User: My target is the outer membrane protein assembly factor BamE from an unclassified Polaromonas: MIKRFDLAKVAVAAVTLLALQGCVSQPVSQGLTDDGQATEIIFPDIQKDATLKEGTFVNRTNLRQIAPDMTKNQVHNLLGVPHFREGMGESVREWDYIFNFRNAADSAYSTCQYKVLFDKDLKTRNFYWLPASCAAALNSPVN
My starting binder is this nanobody: QVQLQESGGGLVQAGGSLRLSCAASGNIDSTDSMGWYRQAPGKEREFVAAITFDGSASYADSVKGRFTISRDNAKNTVYLQMNSLKPEDTAVYYCASFAQGYWGQGTQVTVSS

Structure prediction before any mutation:
């Protein structure tokens, strides 16, 4: 009798959790908190999930102004719309971008992914690069 | 190469004050938004304060009214004045260049009750 109650509670909880995980506007990263943190940062797949696979040559002056406590409109004014499907929606709290940076010596460029996490009040909190070495691209003399 | 060096941490009694400094050297652009994160043992880092090039400041709710961020562009230095300190403020404080994701080595702040 007690074991059947425990199994039924576990089964109901598991089904409920799976259904919630399958809902619209789920973040790509795992464990996104109200404070704009995640337990595991995961970047979306450019070929599978991007809405703008070629990315942009981001304005470096604008990118340097990104900071915590910005609104979505402020980020949009600096960086434009997010470049991935999961960034669509008014309540989305995870934006991802594809940024290209020209090499100083020629017309070749490096492609980077950039992530912005928002808190529950839709203010920026945390920022990430893929690969992490892409942060150094802001120090390139040309863009 | 970018280098961020924090100083001014230490042990202080609750209700006391500390002033943190962050000296930036190397290729830090003066238009970079800069500020502070903190990380307590066993916790994720959290935002504390940010200041833009034009001097606009923002703060986490937990520190508003107690902490003041400022910058001296001539010294390439960012400051965090921390007043009315609480034991909950105990953490390693990291200076950051937010868009680049650079942080310094951190400075320990310990607030005893």
């Amino acid at each position: 009798m007690i074991k059947r109650f425990d199994l039924a509670k576990v089964a109901v909880a598991a089904v409920t959790l799976l259904a919630l995980q399958g809902c619209v506007s789920q973040p790509v990263s795992q464990g996104l908190t109200d404070d704009g943190q995640a337990t595991e940062i995961i970047f979306p797949d450019i070929q599978k999930d991007a809405t703008l696979k070629e990315g942009t040559f981001v304005n470096r002056t604008n990118l340097r102004q990104i900071a915590p406590d910005m609104t979505k409109n402020q980020v949009h004014n600096l960086l434009g719309v997010p470049h991935f499907r999961e960034g669509m929606g008014e309540s989305v709290r995870e934006w991802d971008y594809i940024f290209n940076f020209r090499n100083a010596a020629d017309s070749a460029y490096s492609t980077c992914q950039y992530k912005v996490l928002f808190d529950k009040d839709l203010k920026t909190r945390n920022f990430y690069w893929l690969p992490a070495s892409c942060a150094a691209a802001l120090n390139s003399p040309v863009n | 190469q970018v280098q961020l060096q924090e100083s001014g941490g230490g042990l202080v009694q609750a209700g006391g004050s500390l002033r943190l400094s962050c000296a930036a050297s190397g290729n830090i652009d003066s238009t970079d938004s800069m500020g502070w994160y903190r990380q307590a043992p066993g916790k994720e880092r959290e935002f504390v304060a940010a200041i833009t090039f034009d001097g606009s400041a923002s703060y986490a709710d937990s520190v508003k009214g107690r902490f003041t961020i400022s910058r001296d562009n001539a010294k390439n230095t960012v400051y965090l004045q921390m007043n009315s300190l609480k034991p909950e403020d105990t953490a390693v404080y990291y200076c950051a260049s937010f868009a680049q994701g650079y942080w310094g080595q951190g400075t320990q702040v310990t607030v005893s009750s």
How does it sit on the target?

Model: All structures and outcomes here are computed predictions, not laboratory measurements. Numbering is sequential along each chain, with no antibody scheme.

In the binder's CDR1, Asp29 rests against target Arg64, Asp32 forms a salt bridge with it, and Ser33 hydrogen bonds to the backbone of target Arg64 and Gln65. In CDR3, Phe98 lies against target Ala67, Pro68 and Phe127, Ala99 makes a backbone hydrogen bond to target Trp129, and Gln100 and Tyr102 bond to target Asn139. Framework residues Tyr37, Arg45 and Phe47 meet the target around Arg125 and Asn126. This design is our first reference, meaning the best so far.

User: What's the verdict on Asp32Glu/Ser33Gly in the binder?

Model: Unfavourable, with much weaker predicted binding. The reference's Asp32 and Ser33 hold target Arg64 and the adjoining backbone, but the mutant cannot be placed reliably. Glutamate keeps the charge while lengthening the reach, and glycine may loosen the loop. Either could be responsible.

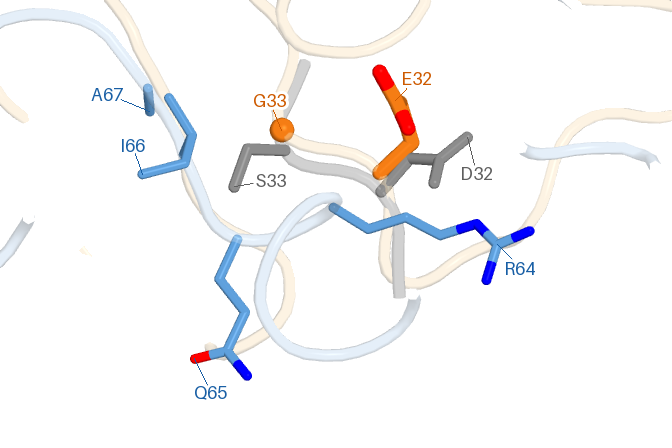
Asp32Glu/Ser33Gly beside target Arg64 to Ala67, with old side chains gray, new ones orange and target residues blue. Each close-up shows one of several predicted models, with close polar atoms joined by dashes; the text goes by what most predictions agree on, which may be fewer bonds.

User: Does Ser33Leu/Phe98Leu impair binding to the target?

Model: Yes, predicted binding is severely impaired. No dependable pose emerges. Leucine may crowd the target backbone that Ser33 bonds to, or cover target Ala67, Pro68 and Phe127 less well than the flat Phe98 ring.

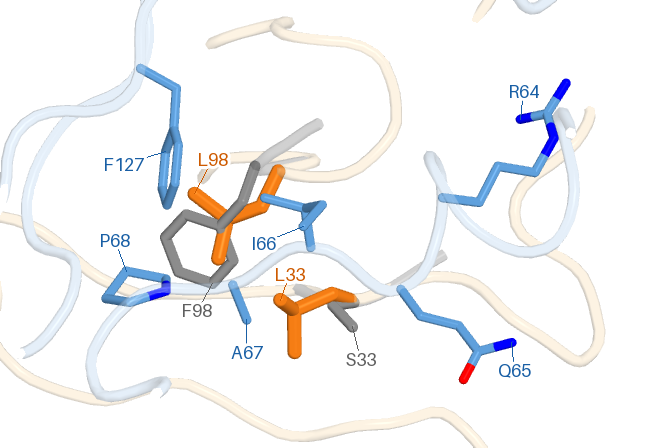
Ser33Leu/Phe98Leu overlaid on the reference pose, near target Arg64, Gln65, Pro68 and Phe127.

User: Up, down, or flat: binding after Gly101Ser?

Model: Up, in the prediction, so this mutant becomes the reference. Gly101 in CDR3 has no lasting contact with the target, whereas serine hydrogen bonds to the backbone of target Phe127. A small hydroxyl plausibly suits this strand, supplying a polar partner with little added bulk.

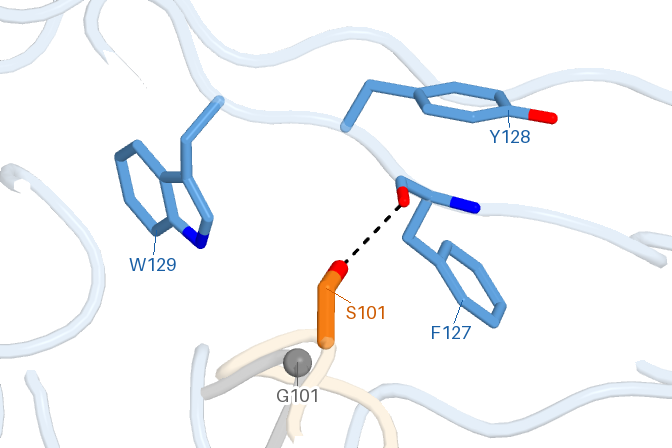
Gly101Ser beside target Phe127, Tyr128 and Trp129.

User: Tell me what Asp32Leu/Ala99Gln does to affinity for the target.

Model: It sharply lowers predicted affinity. Leu32 touches target Arg64 and Leu138 but cannot form the salt bridge. Gln99 keeps the backbone bond to target Trp129 and adds a hydrogen bond to the backbone of target Ile66. Meanwhile, binder Ser33 loses its bonds to target Arg64 and Gln65, suggesting that the new contacts come at the cost of unseating CDR1.

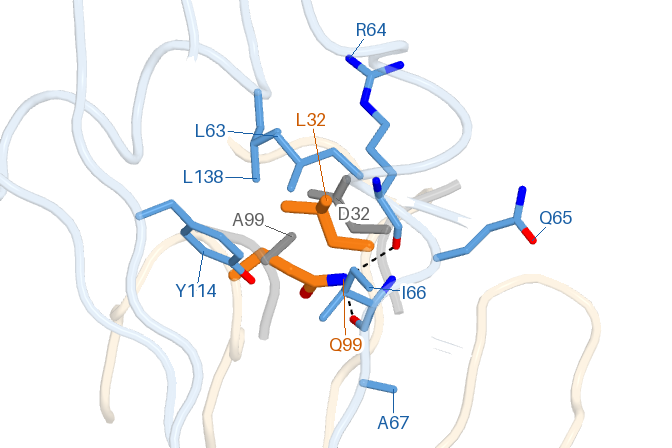
Asp32Leu/Ala99Gln among target Leu63 to Ala67, Tyr114 and Leu138.

User: What's the verdict on Asp29Asn/Gln100Ser?

Model: Favourable: predicted binding improves, and both mutations join the reference. Asn29 rests against target Arg64 as aspartate does. Ser100 gives up glutamine's hydrogen bond to target Asn139 and only grazes the surface. Other contacts also disappear, including binder Ser101's bond to target Phe127, so the contacts don't explain the gain.

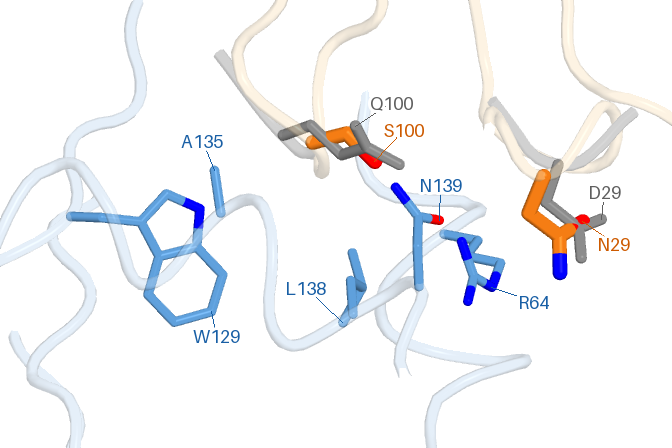
Asp29Asn/Gln100Ser with target Arg64, Trp129, Ala135, Leu138 and Asn139.

User: Does Phe98Met impair binding?

Model: Yes, modelled binding is far weaker. Methionine meets the same target residues, Ala67, Pro68 and Phe127, and binder Ala50 even gains contact with target Pro68. The likely difference is fit: a flexible chain may stack against proline and phenylalanine less well than a rigid aromatic ring.

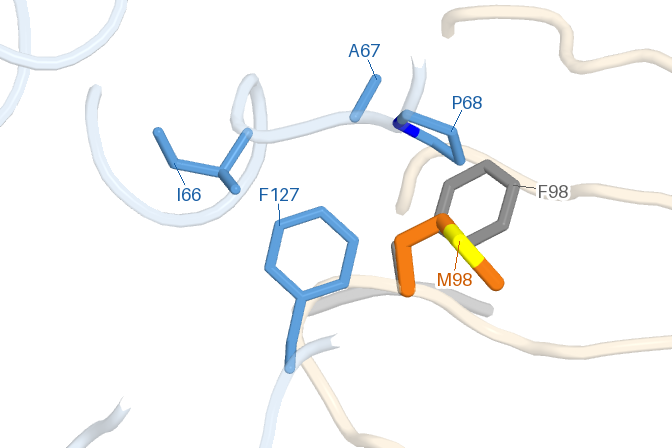
Phe98Met beside target Ile66, Ala67, Pro68 and Phe127.

User: Is binding up, down, or flat after Thr52Tyr?

Model: Far down, as computed. Thr52 in CDR2 only brushes target Gln65, while tyrosine lies against target Ala67 and hydrogen bonds to the backbone of target Pro68. These added contacts don't account for the loss, though the large ring may be hard to accommodate.

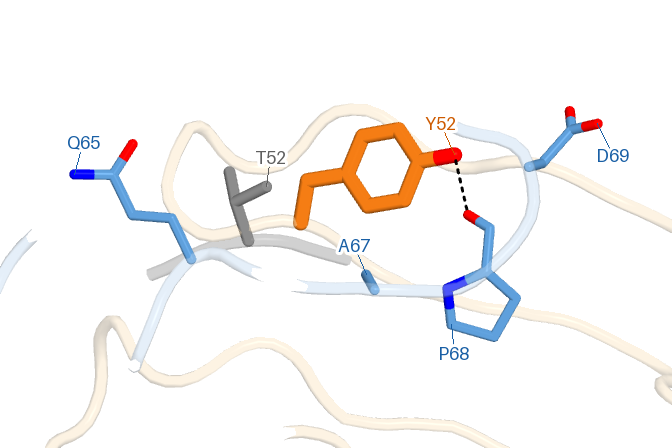
Thr52Tyr near target Gln65, Ala67, Pro68 and Asp69.

User: Tell me what Ser33Asp does to affinity.

Model: It lowers expected affinity greatly. In the reference, Ser33 bonds to the backbone of target Arg64 and Gln65 and touches target Ala67. With aspartate, the binder finds no convincing placement. A carboxylate cannot donate hydrogen bonds as a hydroxyl does, and its charge probably sits poorly beside backbone carbonyls.

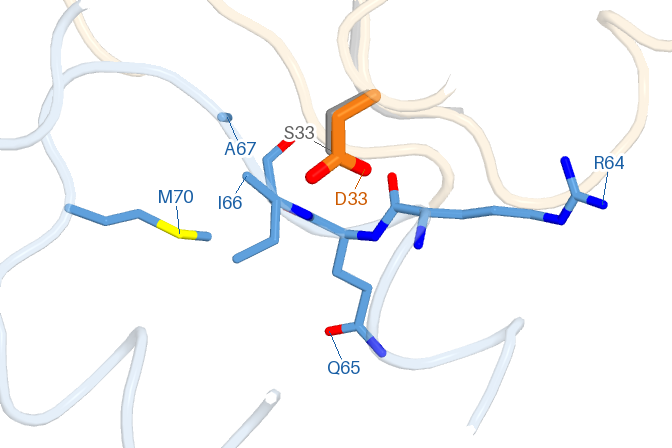
Ser33Asp superimposed on the reference pose, with target Arg64 to Ala67 and Met70.

User: What's the verdict on Asp32Arg/Ser33Tyr?

Model: Strongly unfavourable for predicted binding. The mutant's pose is too uncertain to read contacts from. Arginine puts a like charge where Asp32 pairs with target Arg64, and tyrosine adds bulk where Ser33 approaches the target backbone. Both are plausible causes.

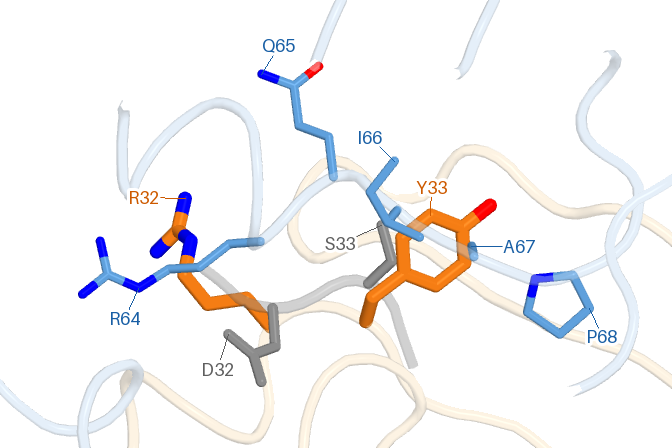
Asp32Arg/Ser33Tyr alongside target Arg64 to Pro68.

User: Does Asp32Asn/Ser33Ala impair binding?

Model: No, it improves predicted binding, and both mutations carry forward into the reference. Asn32 replaces the salt bridge with a hydrogen bond and packing against target Arg64. Ala33 loses the hydroxyl but keeps the backbone-to-backbone bond with that arginine and touches target Gln65. Elsewhere, binder Glu44 gains a hydrogen bond to target Thr33, and binder Ala99 a backbone bond to target Tyr114. The charge and hydroxyl thus appear dispensable together, though neither mutation can be credited alone.

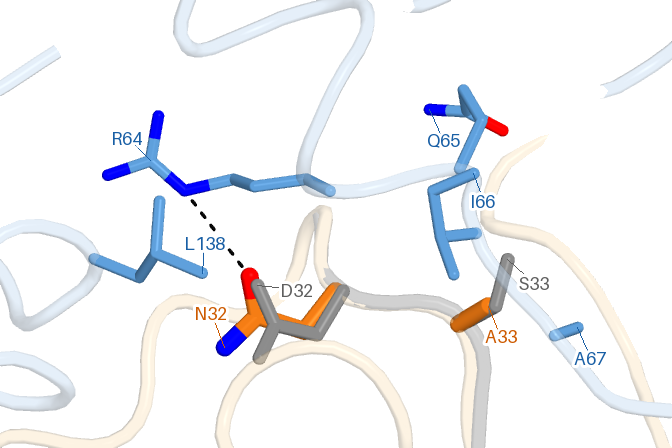
Asp32Asn/Ser33Ala with target Arg64 to Ala67 and Leu138.

User: Up, down, or flat: binding after Asn29Ser/Ser101Ile?

Model: Down steeply, in the prediction. Ser29 still touches target Arg64. In the current reference, Ser101 again bonds to the backbone of target Phe127, and isoleucine trades that for packing along target Phe127, Tyr128 and Trp129. Binder Asn32 and Glu44 also lose their hydrogen bonds to the target. Nonpolar contact seems a poor substitute, although Ser29 may share the blame.

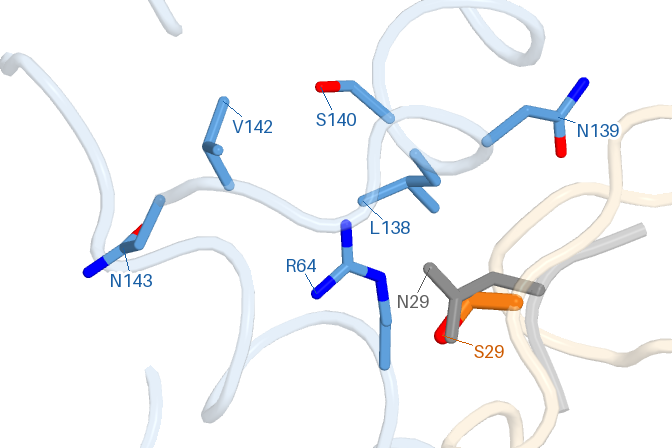
Asn29Ser near target Arg64, Leu138, Asn139 and Ser140.

User: Tell me what Phe98Asn does to affinity.

Model: It cuts predicted affinity drastically. Phe98 covers target Ala67, Pro68 and Phe127, and with asparagine there is no trustworthy pose. A short polar amide presumably offers too little to that hydrophobic patch.

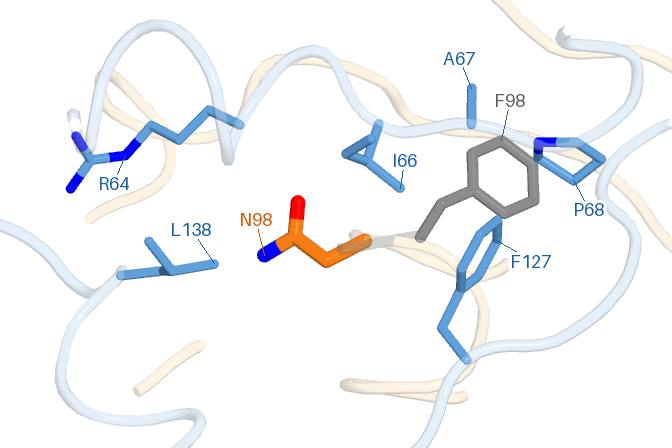
Phe98Asn laid onto the reference pose, near target Ile66, Ala67, Pro68 and Phe127.

User: What's the verdict on Asn32Trp/Ser100Phe?

Model: Unfavourable, with far weaker modelled binding. Trp32 lies against target Arg64 and Leu138 but lacks asparagine's hydrogen bond, and binder Asn29 loses touch with that arginine. Ser100 skims target Trp129, Ala135 and Leu138, whereas Phe100 finds no stable partner. The rings may disturb CDR1 and leave hydrophobic surface exposed.

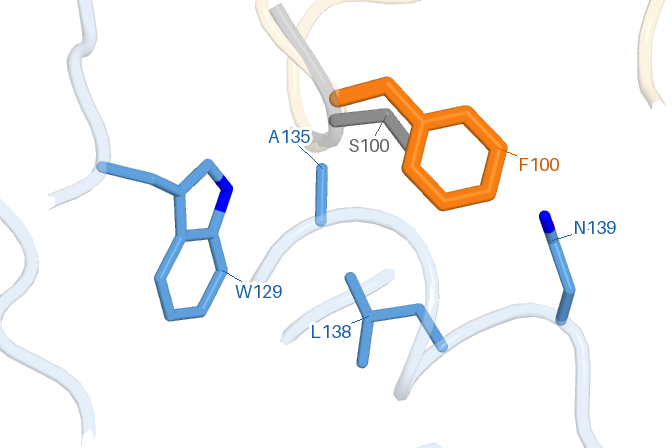
Ser100Phe with target Trp129, Ala135, Leu138 and Asn139.

User: Does Asn32Asp/Thr52Lys impair binding?

Model: Yes, predicted binding suffers badly. Asp32 restores the salt bridge with target Arg64, and Lys52, like threonine, makes only glancing contact around target Gln65. However, binder Ala33 loses its packing on that glutamine, Asn27 its contact with target Asn139, and Ala99 its bond to target Tyr114. Aspartate is tolerated in earlier references, so lysine is a suspect, but the reversion may also undo part of the earlier gain.

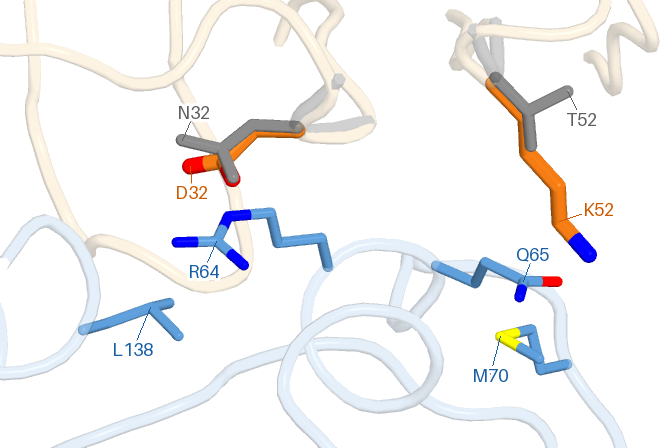
Asn32Asp/Thr52Lys beside target Arg64, Gln65, Met70 and Leu138.

User: Is binding up, down, or flat after Ala50Val/Ala99Val?

Model: Down by a wide margin, as computed. In the reference, Ala50 lightly brushes target Ala67 and Pro68, and Ala99 makes backbone hydrogen bonds to target Tyr114 and Trp129. The mutant settles into no clear pose. Branched valine may need more room than one or both sites allow.

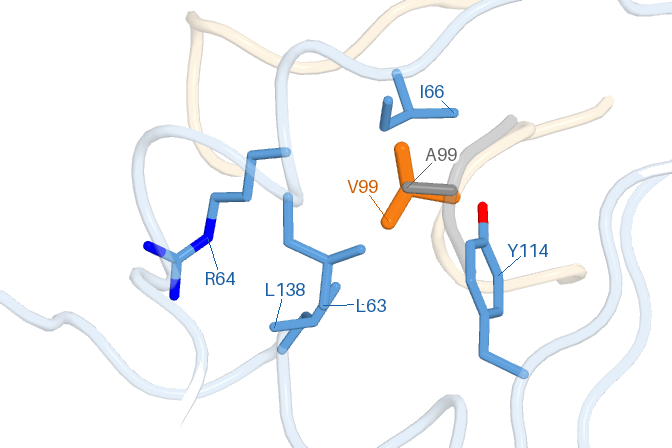
Ala99Val among target Leu63, Arg64, Ile66, Tyr114 and Leu138.

User: Tell me what Asn32Val/Tyr102Lys does to affinity.

Model: It lowers predicted affinity severely. Val32 touches target Arg64 without hydrogen bonding to it. Tyr102 rests on target Ala135 and bonds to target Asn139, and lysine keeps neither contact. Binder Asn27 gains a backbone bond to target Asn139, apparently too little to compensate.

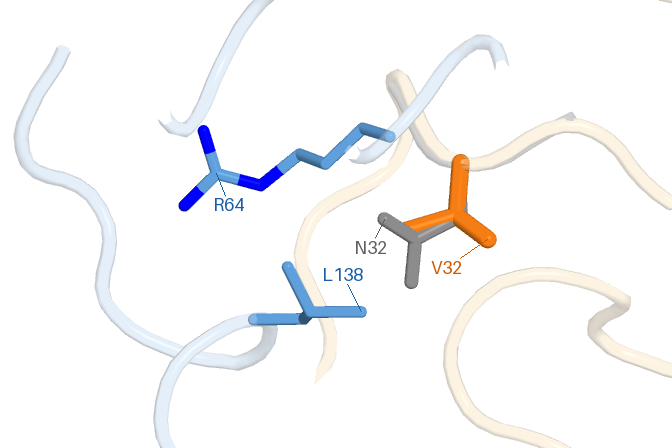
Asn32Val next to target Arg64 and Leu138.

User: What's the verdict on Phe98Tyr/Ser100Tyr?

Model: Unfavourable, with much weaker expected binding. The mutant has no reliable arrangement on the target. Tyr98 may push a hydroxyl into the nonpolar patch that phenylalanine covers, or Tyr100 may be too bulky where serine makes only light contact. This pair cannot separate the two.

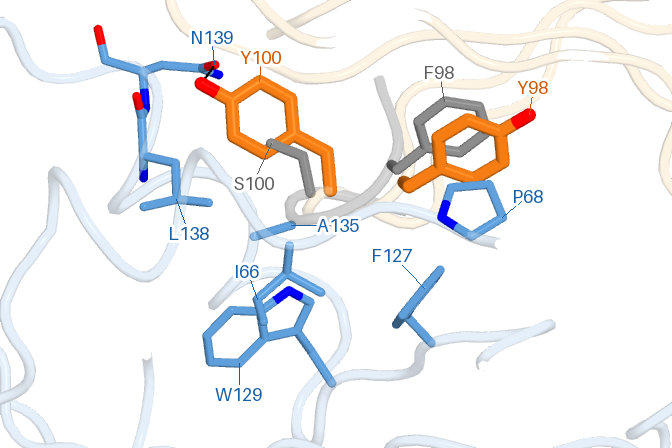
Phe98Tyr/Ser100Tyr near target Pro68, Phe127, Trp129, Ala135 and Leu138.

User: Which design comes out best overall?

Model: The one carrying Asp29Asn/Asp32Asn/Ser33Ala/Gln100Ser/Gly101Ser. It is predicted to bind far better than the starting design, and its interface is modelled with confidence. Its sequence is: QVQLQESGGGLVQAGGSLRLSCAASGNINSTNAMGWYRQAPGKEREFVAAITFDGSASYADSVKGRFTISRDNAKNTVYLQMNSLKPEDTAVYYCASFASSYWGQGTQVTVSS

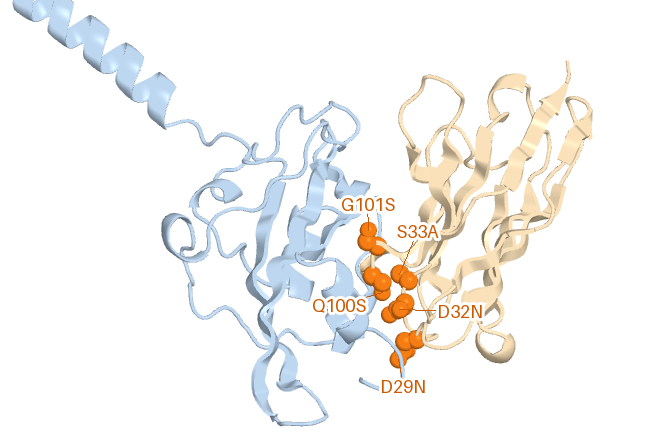
The whole final complex, with the target pale blue, the binder pale orange and the side chains that differ from the start as orange spheres.

User: So what does this target want from a binder?

Model: The predictions favour phenylalanine at binder position 98, covering target Ala67, Pro68 and Phe127. Methionine and asparagine each fare much worse on their own, as do the pairs containing leucine or tyrosine there.

Around that ring, they favour compact side chains and hydrogen bonds. In CDR1, the best combination has Asn29 and Asn32 against target Arg64, with Ala33 small enough to let the two backbones meet. In CDR3, Ala99 makes backbone bonds to target Tyr114 and Trp129, Ser100 stays small, Ser101 bonds to the backbone of target Phe127, and Tyr102 reaches target Ala135 and Asn139. Only Gly101Ser shows its benefit in isolation. Framework Tyr37, Glu44, Arg45 and Phe47 also form part of the interface, though no mutant tests them.

The predictions argue against aspartate at binder position 33 and tyrosine at 52. Less certainly, since the evidence comes from paired mutations, they also disfavour added bulk at 32, 33, 50 and 99 to 101, and lysine at 52 or 102. Extra contacts from a larger side chain repeatedly accompany weaker predicted binding here, so a close fit that preserves the backbone hydrogen bonds looks the safer aim.